Q: What is the starting design, and how does it sit on its target?

A: It is a 70-residue minibinder against a Brassica NYN domain-containing protein, or possibly one domain of it. All structures and binding effects here come from computation, not experiment.

Target: MSSFSFSGNYAMAETGVFWDLNQCEIPVGLSAKDVMSVIRKNLLALGHKGQVSVRAYGEKRDHDFFLARIDFIELPAGDKNATHMKMIKDIVLWASERPEPSTLMLIMGATSFDFLETVEHLKRDKKFLFLYVHPPPPMVISISVDGSG

Starting binder: MKKKKRKFILEIENPSEDGKPPTEEELKEMKEIIKKRFKELLEAEGEDAEVEVEVSKNEKGNVLVFIVLY

Modelled complex:
Amino acid sequence: MSSFSFSGNYAMAETGVFWDLNQCEIPVGLSAKDVMSVIRKNLLALGHKGQVSVRAYGEKRDHDFFLARIDFIELPAGDKNATHMKMIKDIVLWASERPEPSTLMLIMGATSFDFLETVEHLKRDKKFLFLYVHPPPPMVISISVDGSG
Amino acid sequence: MKKKKRKFILEIENPSEDGKPPTEEELKEMKEIIKKRFKELLEAEGEDAEVEVEVSKNEKGNVLVFIVLY
């Protein structure tokens, strides 16, 4: 019965979020600020109450990432390997500068063996918690109107 | 207005403090805790969405959490 605390020693740890925007798009009808809110709700629901920093990687989009407090790193579309190589370099640097415990959230889909191997090395070297957010099937997101208040 | 679902698939590595994989009973308890917290967070922001959560374990021993808001 000791496994209830899935956030455990990570409840107050900082979470670094690294997001491949090309693989995990902002749903139609949502702003970058809406997605930041969703990221924070997911973390809080898992018991992670620490500070959250978010980096999003991809081609330029018509979203206000600065207002959402998301660090946007612009990279050309069509080169997933270059994007993931930039992400892993940033992840390794971020991890080298953080105390243990810390949490890493990876919002991405399929990636290279080299990326995965680097992540595995990081897991051996650091007491970090890894959270993976996988792309869902495509869906249409619209504003729900609920008059049952 | 059309209702829509928001779906999230989370994979959590090493979720237990002692490193042991969670039991089925523990997965059920994780499901209820996550659902309750998500619902409370939504209500605090004035959202009246239904929350569905499923929790399972994959072949790697990682915990998969499926969250659907509709």
């Amino acid at each position: 019965m000791s496994s209830f605390s899935f956030s455990g020693n990570y409840a107050m740890a900082e979470t670094g979020v690294f997001w491949d925007l090309n693989q995990c798009e902002i749903p139609v009808g949502l702003s970058a600020k809406d997605v930041m809110s969703v990221i924070r709700k997911n973390l809080l629901a898992l018991g992670h109450k620490g500070q959250v920093s978010v980096r999003a990687y991809g081609e330029k989009r018509d979203h206000d990432f600065f207002l959402a407090r998301i660090d946007f790193i612009e990279l050309p579309a069509g080169d997933k390997n270059a994007t993931h190589m930039k992400m892993i370099k940033d992840i390794v640097l971020w991890a080298s500068e953080r105390p243990e415990p810390s949490t890493l959230m990876l919002i991405m889909g399929a990636t290279s063996f080299d990326f995965l191997e680097t992540v595995e090395h990081l897991k051996r070297d650091k007491k970090f918690l890894f959270l993976y957010v996988h792309p869902p099937p495509p869906m249409v997101i619209s504003i729900s109107v609920d008059g049952s208040g | 207005m059309k209702k829509k679902k928001r779906k999230f698939i989370l994979e959590i590595e090493n979720p237990s403090e002692d490193g042991k994989p969670p039991t089925e009973e523990e997965l059920k308890e994780m499901k209820e805790i996550i659902k309750k917290r998500f619902k409370e967070l939504l209500e605090a922001e004035g959202e009246d969405a239904e929350v569905e959560v499923e929790v399972s374990k994959n072949e790697k021993g990682n915990v998969l959490v499926f969250i659907v808001l509709y």

The binder's first strand pairs with the target strand running from Phe130 to His134, and binder Glu13 forms a salt bridge with target Lys123. The binder's helix lies against the target helix bearing Lys41, Asn42, Ala45 and Leu46, and also meets target Phe4 and Phe6. Each trial makes substitutions in the parent sequence, the best binder so far.

Q: Does Phe38Met, in the binder's helix, improve or worsen predicted binding?

A: It improves it, and the variant becomes the parent sequence. Phe38 lies against target Lys41, Asn42 and Ala45; methionine keeps Lys41 and Asn42 as the pose shifts, and binder Glu29 leaves target Phe4. The contacts show no obvious gain, but a flexible hydrophobic chain may fit between the helices more easily than a rigid ring.

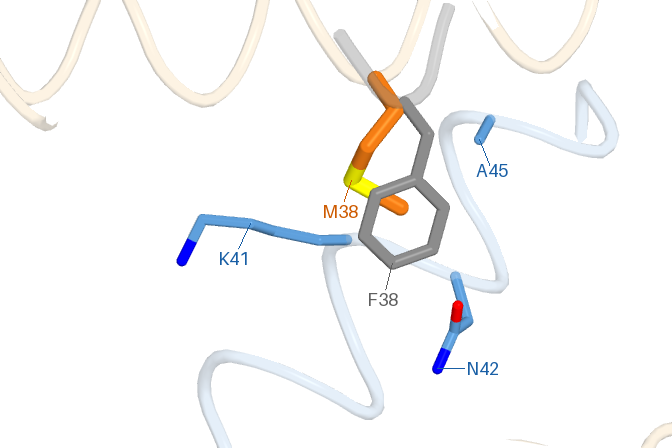
Phe38Met beside target Lys41, Asn42 and Ala45, with the old side chain gray, the new one orange and target residues blue. These views use one predicted model apiece and draw its polar contacts as dashes; the text goes by what most predictions agree on, which may be fewer bonds.

Q: Is the computed effect of Ile9Ser, in the first strand, positive, negative or null?

A: Null, so the parent sequence stays. Ile9 rests on target His134 and shares a backbone hydrogen bond with it, whereas serine only grazes Tyr132 through His134. In the shifted pose, binder Leu10 reaches target Leu46 while binder Val63 leaves target Phe6. The isoleucine seems dispensable.

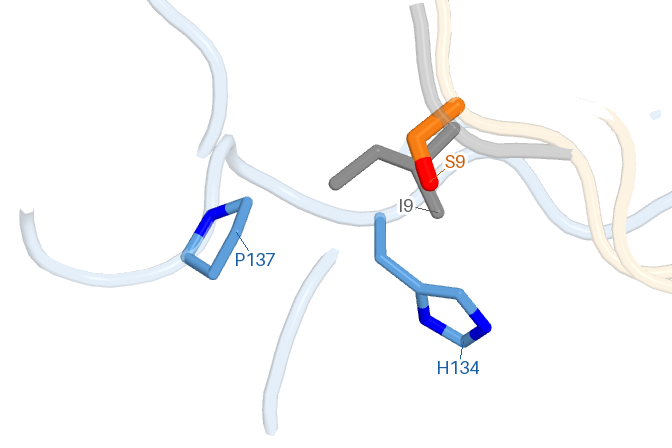
Ile9Ser near target His134 and Pro137.

Q: Are the helix substitutions Glu26Met and Glu29Tyr together predicted to strengthen or weaken binding?

A: To weaken it. Glu26 hydrogen-bonds to target Ser2, while Met26 finds no lasting partner. Position 29 trades target Met1 for Phe4, and the pose moves, separating binder Val63 from target Phe6. The lost contacts may outweigh the new one, but neither substitution can be singled out.

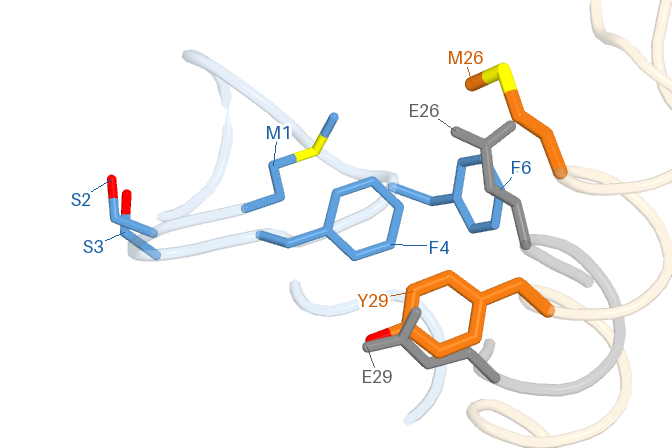
Glu26Met and Glu29Tyr with target Met1, Ser2, Ser3, Phe4 and Phe6.

Q: If Val63Ala were made in the third strand, would binding suffer?

A: Yes, it is expected to. Val63 touches the ring of target Phe6, and alanine makes no stable contact. Removing two methyl groups probably leaves that ring less well covered.

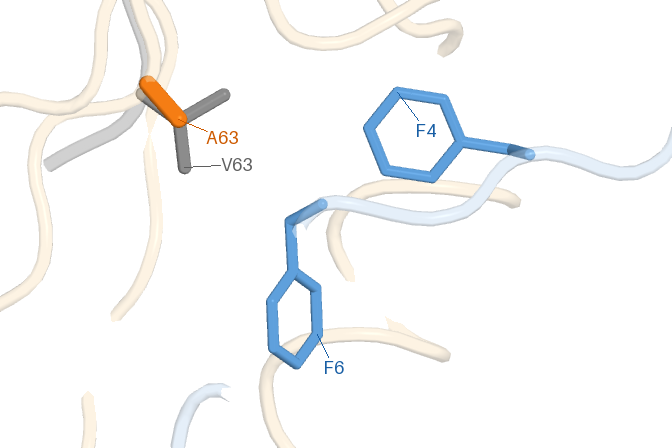
Val63Ala near target Phe4 and Phe6.

Q: Would you classify Met38Ser as affinity-enhancing, affinity-reducing or neutral?

A: Strongly affinity-reducing, by prediction. Met38 sits against target Lys41 and Asn42, but the serine variant has no reliable pose from which to read contacts. A small polar side chain presumably cannot fill the space that methionine or phenylalanine occupies.

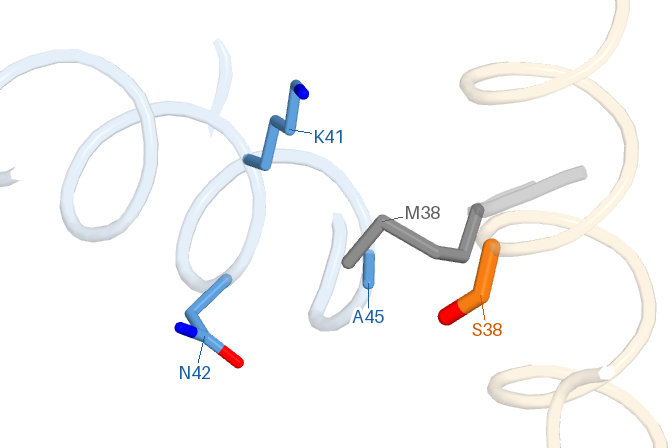
Met38Ser with target Lys41, Asn42 and Ala45.

Q: What happens when the binder carries both Glu29Phe and Met38Phe?

A: Predicted binding deteriorates sharply. In the parent sequence, Glu29 meets target Met1 and Met38 meets Lys41 and Asn42; the variant cannot be placed with confidence. Restoring Phe38 undoes an earlier gain, yet the starting design docks with it, so Phe29 or the combination probably contributes.

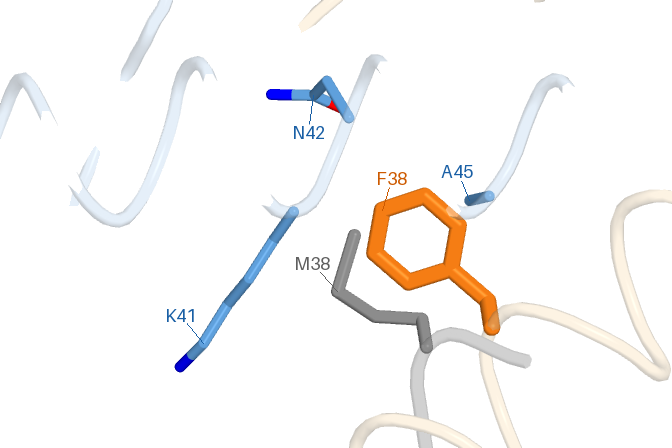
Met38Phe with target Lys41, Asn42 and Ala45.

Q: Can you tell me whether Lys4Ile, in the binder's opening loop, improves or worsens binding?

A: Neither; it looks neutral in the prediction and is not kept. Neither side chain holds a steady target contact, which may explain the indifference. The pose shifts and binder Glu45 settles against target Lys41, without apparent benefit.

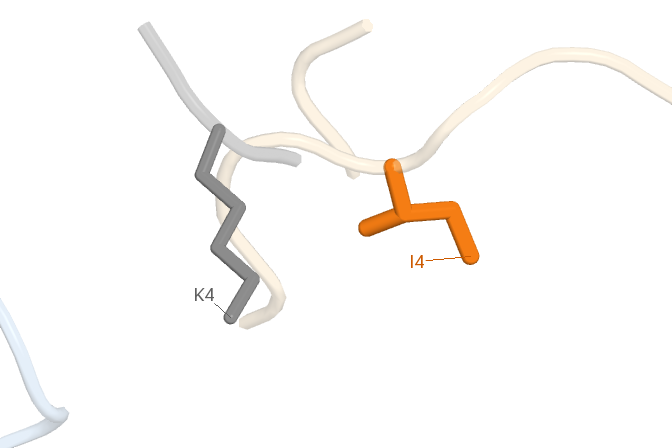
Lys4Ile, with the old binder laid onto the new pose and no target residue close enough to draw.

Q: Is the effect of Ile67Ala, in the third strand, positive, negative or null?

A: Strongly negative for modelled affinity. Ile67 only brushes target Asn42, and alanine loses even that. Elsewhere, binder Ile9 and Leu10 gain target Pro137 and Leu46, while binder Glu13 and Val63 lose their packing on target Tyr132 and Phe6. So faint a direct contact hardly explains the drop; Ile67 may instead support the binder's own core.

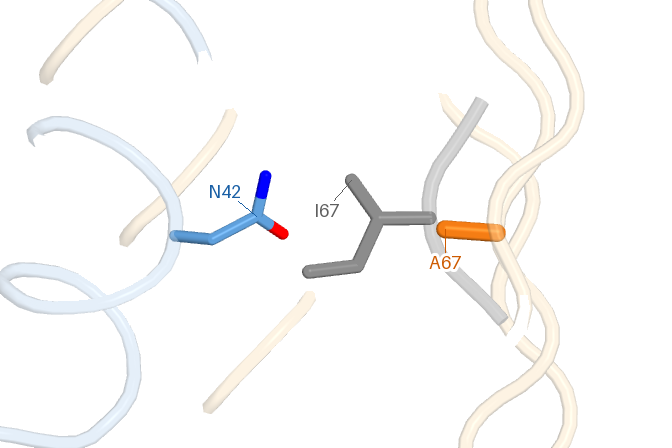
Ile67Ala near target Asn42.

Q: Is the variant with Lys4Ile and Glu11Arg predicted to strengthen or weaken binding?

A: It is predicted to weaken it. In the first strand, Arg11 keeps the backbone bond to target Tyr132 and leans on that residue, but loses the hydrogen bond Glu11 makes to target His134. With the pose shifted, Ile4 reaches target Gly29 and Leu30. Since Lys4Ile alone is neutral, arginine is the likelier culprit, perhaps because it cannot accept a hydrogen bond as a carboxylate does.

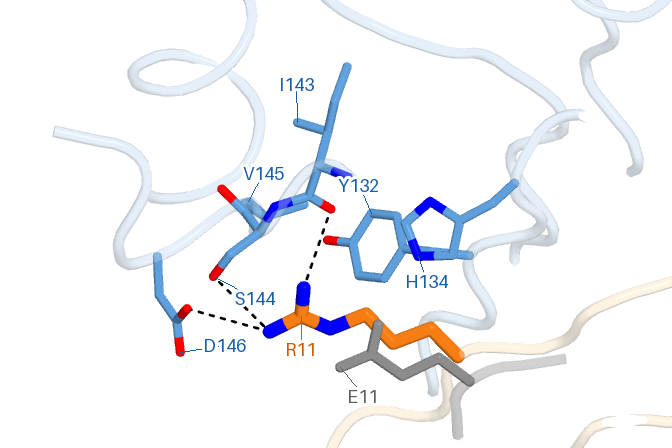
Glu11Arg with target Tyr132, His134 and Ile143 through Asp146.

Q: Would binding suffer with Glu11Asp and Ile34Ser together?

A: Yes, the prediction is that it would. The shorter Asp11 touches target His134 but loses the hydrogen bonds to it and to Tyr132. In the helix, Ser34 only skims target Leu46, on which Ile34 rests. The pose shifts, and binder Ile9 loses its backbone bond to target His134, although binder Val65 gains target Phe6. Poorer strand pairing and thinner hydrophobic packing could both matter.

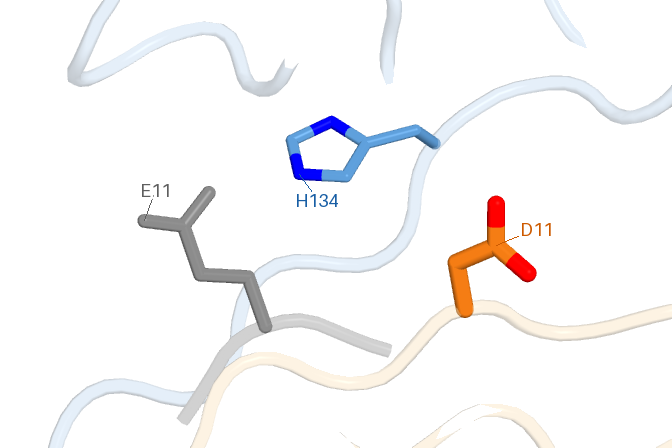
Glu11Asp near target His134, with the old binder laid onto the new pose.

Q: How would you classify Phe8Met, in the first strand?

A: Affinity-enhancing in the prediction, and it joins Met38 in the parent sequence. Phe8 contacts target Val38, whereas Met8 reaches Ile39, Asn42 and Val133. The slender chain seems to slip into a largely hydrophobic groove between the target's helix and strand that the ring does not enter.

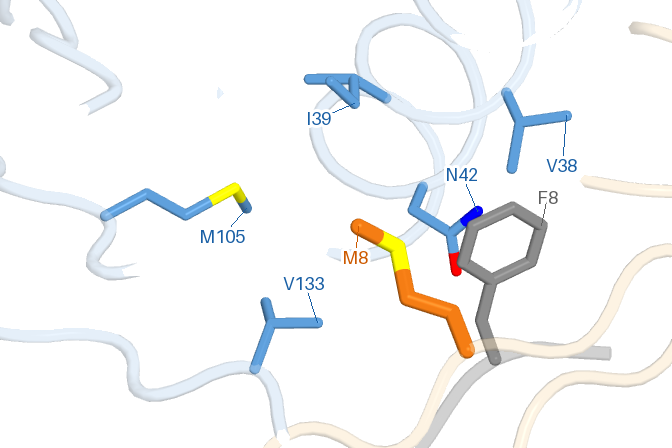
Phe8Met among target Val38, Ile39, Asn42, Met105 and Val133.

Q: What happens to binding with Met8Gln and Met38Asn?

A: It is expected to deteriorate badly, and no dependable pose emerges. Met8 had engaged target Ile39, Asn42 and Val133, and Met38 target Lys41, Asn42 and Ala45. Polar amides are probably costly to bury at such sites, though their shares of the loss cannot be separated.

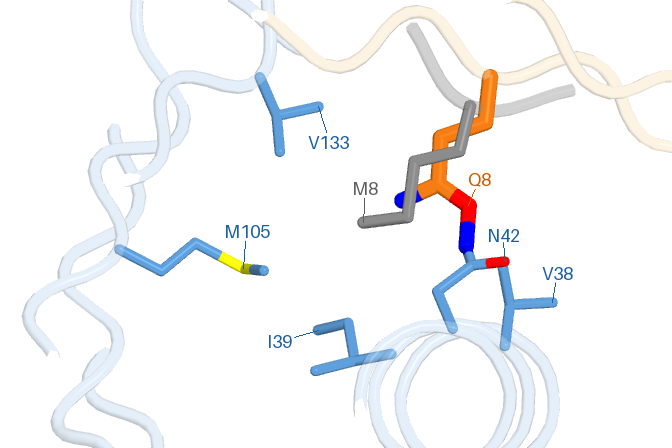
Met8Gln among target Val38, Ile39, Asn42, Met105 and Val133.

Q: Do Ile9Asn and Glu13Thr together improve or worsen binding?

A: They worsen predicted binding greatly. Asn9 preserves isoleucine's contacts with target His134. Thr13, in the loop after the strand, hydrogen-bonds to the backbone of target Phe130 but gives up the salt bridge to Lys123 and the packing on Tyr132. It also removes a like charge near target Glu120, evidently without enough benefit. Because position 9 tolerates serine, the lost salt bridge is the leading suspect, though Glu13Thr is not tested alone.

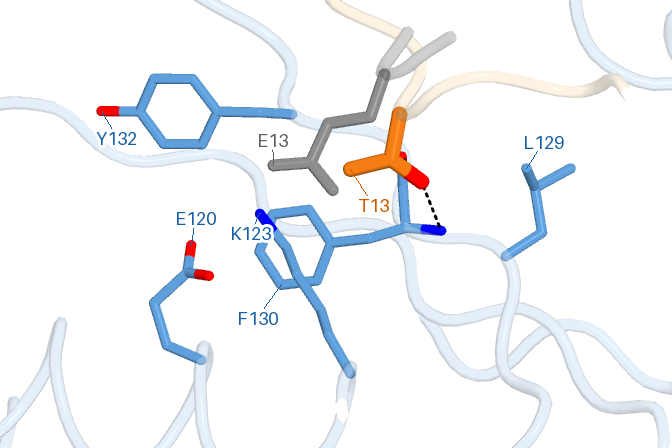
Glu13Thr with target Glu120, Lys123, Leu129, Phe130 and Tyr132.

Q: Is the effect of Arg37Trp, in the helix, positive, negative or null?

A: Heavily negative, as computed. Arg37 lies over target Ala45 and hydrogen-bonds to its backbone, while the tryptophan variant has no trustworthy pose. Arginine's long, flexible hydrogen-bond donor probably suits the exposed carbonyl near the end of the target helix in a way a bulky ring cannot.

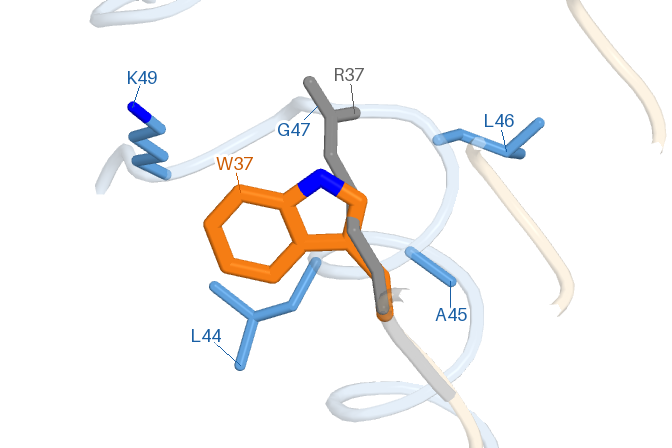
Arg37Trp near target Leu44, Ala45, Leu46, Gly47 and Lys49, with the variant laid onto the earlier design's pose.

Q: Are Glu11Met and Glu29Asp together predicted to strengthen or weaken binding?

A: To weaken it severely. Met11 loses the hydrogen bonds to target Tyr132 and His134 and scarcely meets that strand. Asp29 loses the bond Glu29 makes to target Ser3. As the pose moves, binder Ile9 and Glu13 also come away from target His134 and Tyr132. This suggests loosened strand pairing, though either substitution may contribute.

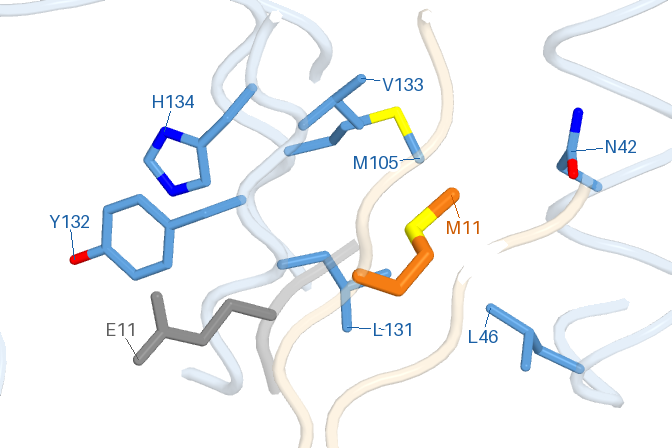
Glu11Met with target Asn42, Leu46, Met105 and Leu131 through His134.

Q: If Ile9Ser and Leu10Val were both made in the first strand, would binding suffer?

A: No, predicted binding actually improves, and both enter the parent sequence. Ser9 again gives up the close contacts with target His134, while position 10 moves from target Val133 to Leu46 and Leu131. Binder Met8, Glu11 and Ile34 gain packing on target Val38, Tyr132 and Phe6, respectively, though binder Met38 leaves target Asn42 and Ala45. Ile9Ser was neutral in an earlier parent sequence, which hints at the compact, strand-favoring valine, but the two may work together.

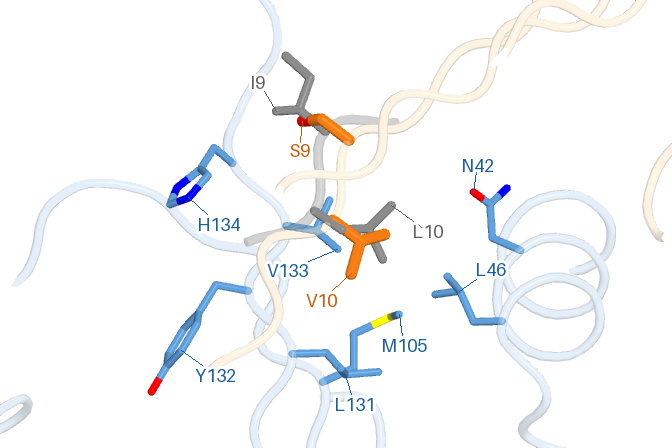
Leu10Val and Ile9Ser with target Asn42, Leu46, Met105 and Leu131 through His134.

Q: Is Glu26Arg, in the helix, affinity-enhancing, affinity-reducing or neutral?

A: Neutral in the prediction, so Glu26 stays. Both side chains lie against target Phe4, suggesting that their carbon stems matter more here than their charge. Binder Lys4 and Pro15 lose target Leu30 and Phe6 at no clear cost.

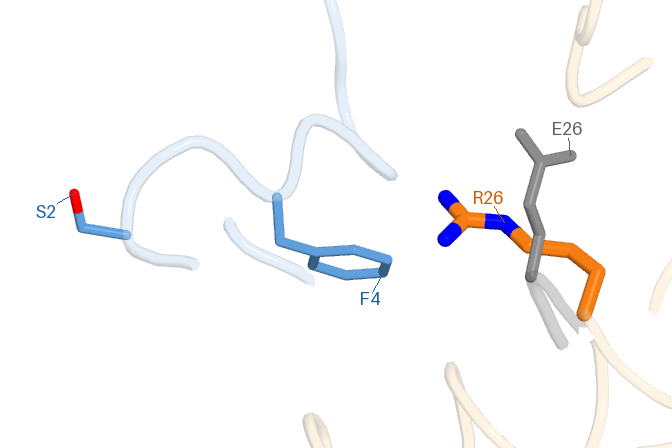
Glu26Arg near target Ser2 and Phe4.

Q: Which design is best overall?

A: The one carrying Phe8Met, Ile9Ser, Leu10Val and Phe38Met. It is predicted to bind far better than the starting design, with a confidently modelled interface.

Final binder: MKKKKRKMSVEIENPSEDGKPPTEEELKEMKEIIKKRMKELLEAEGEDAEVEVEVSKNEKGNVLVFIVLY

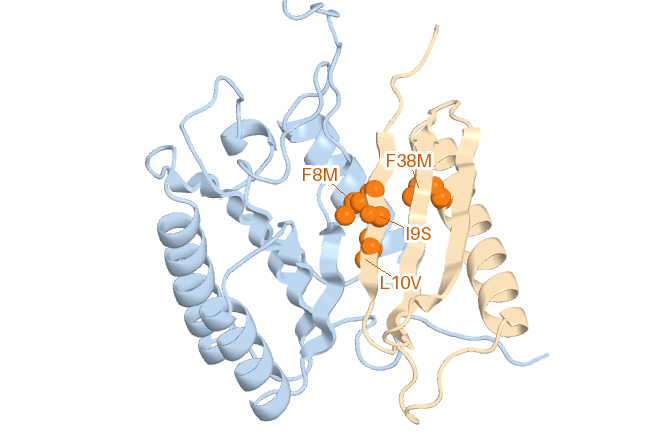
The final complex, with the target pale blue, the binder pale orange and side chains that differ from the start as orange spheres.

Q: What does this target want from a binder?

A: The predictions favor a paired strand with well-fitted hydrophobic side chains beside it. Methionine beats phenylalanine at binder position 8, in the groove by target Ile39 and Val133, and at position 38, against target Lys41. Val10, accompanied by Ser9, joins Ile12 on target Leu46 and Leu131. Binder Ile34, Val63 and Val65 cover target Phe6, and Ile67 seems to need its bulk despite little direct contact.

Around that patch, the predictions favor keeping binder Glu11 for target Tyr132 and His134, Glu13 for target Lys123, and Arg37 for the backbone of target Ala45. Binder positions 4, 9 and 26 each tolerate at least one very different residue. The predictions argue against alanine at 63 or 67, serine at 38 and tryptophan at 37. Less certainly, because the evidence comes from paired substitutions, they also discourage polar residues at 8 or 34 and replacing the glutamates at 11, 13 or 29.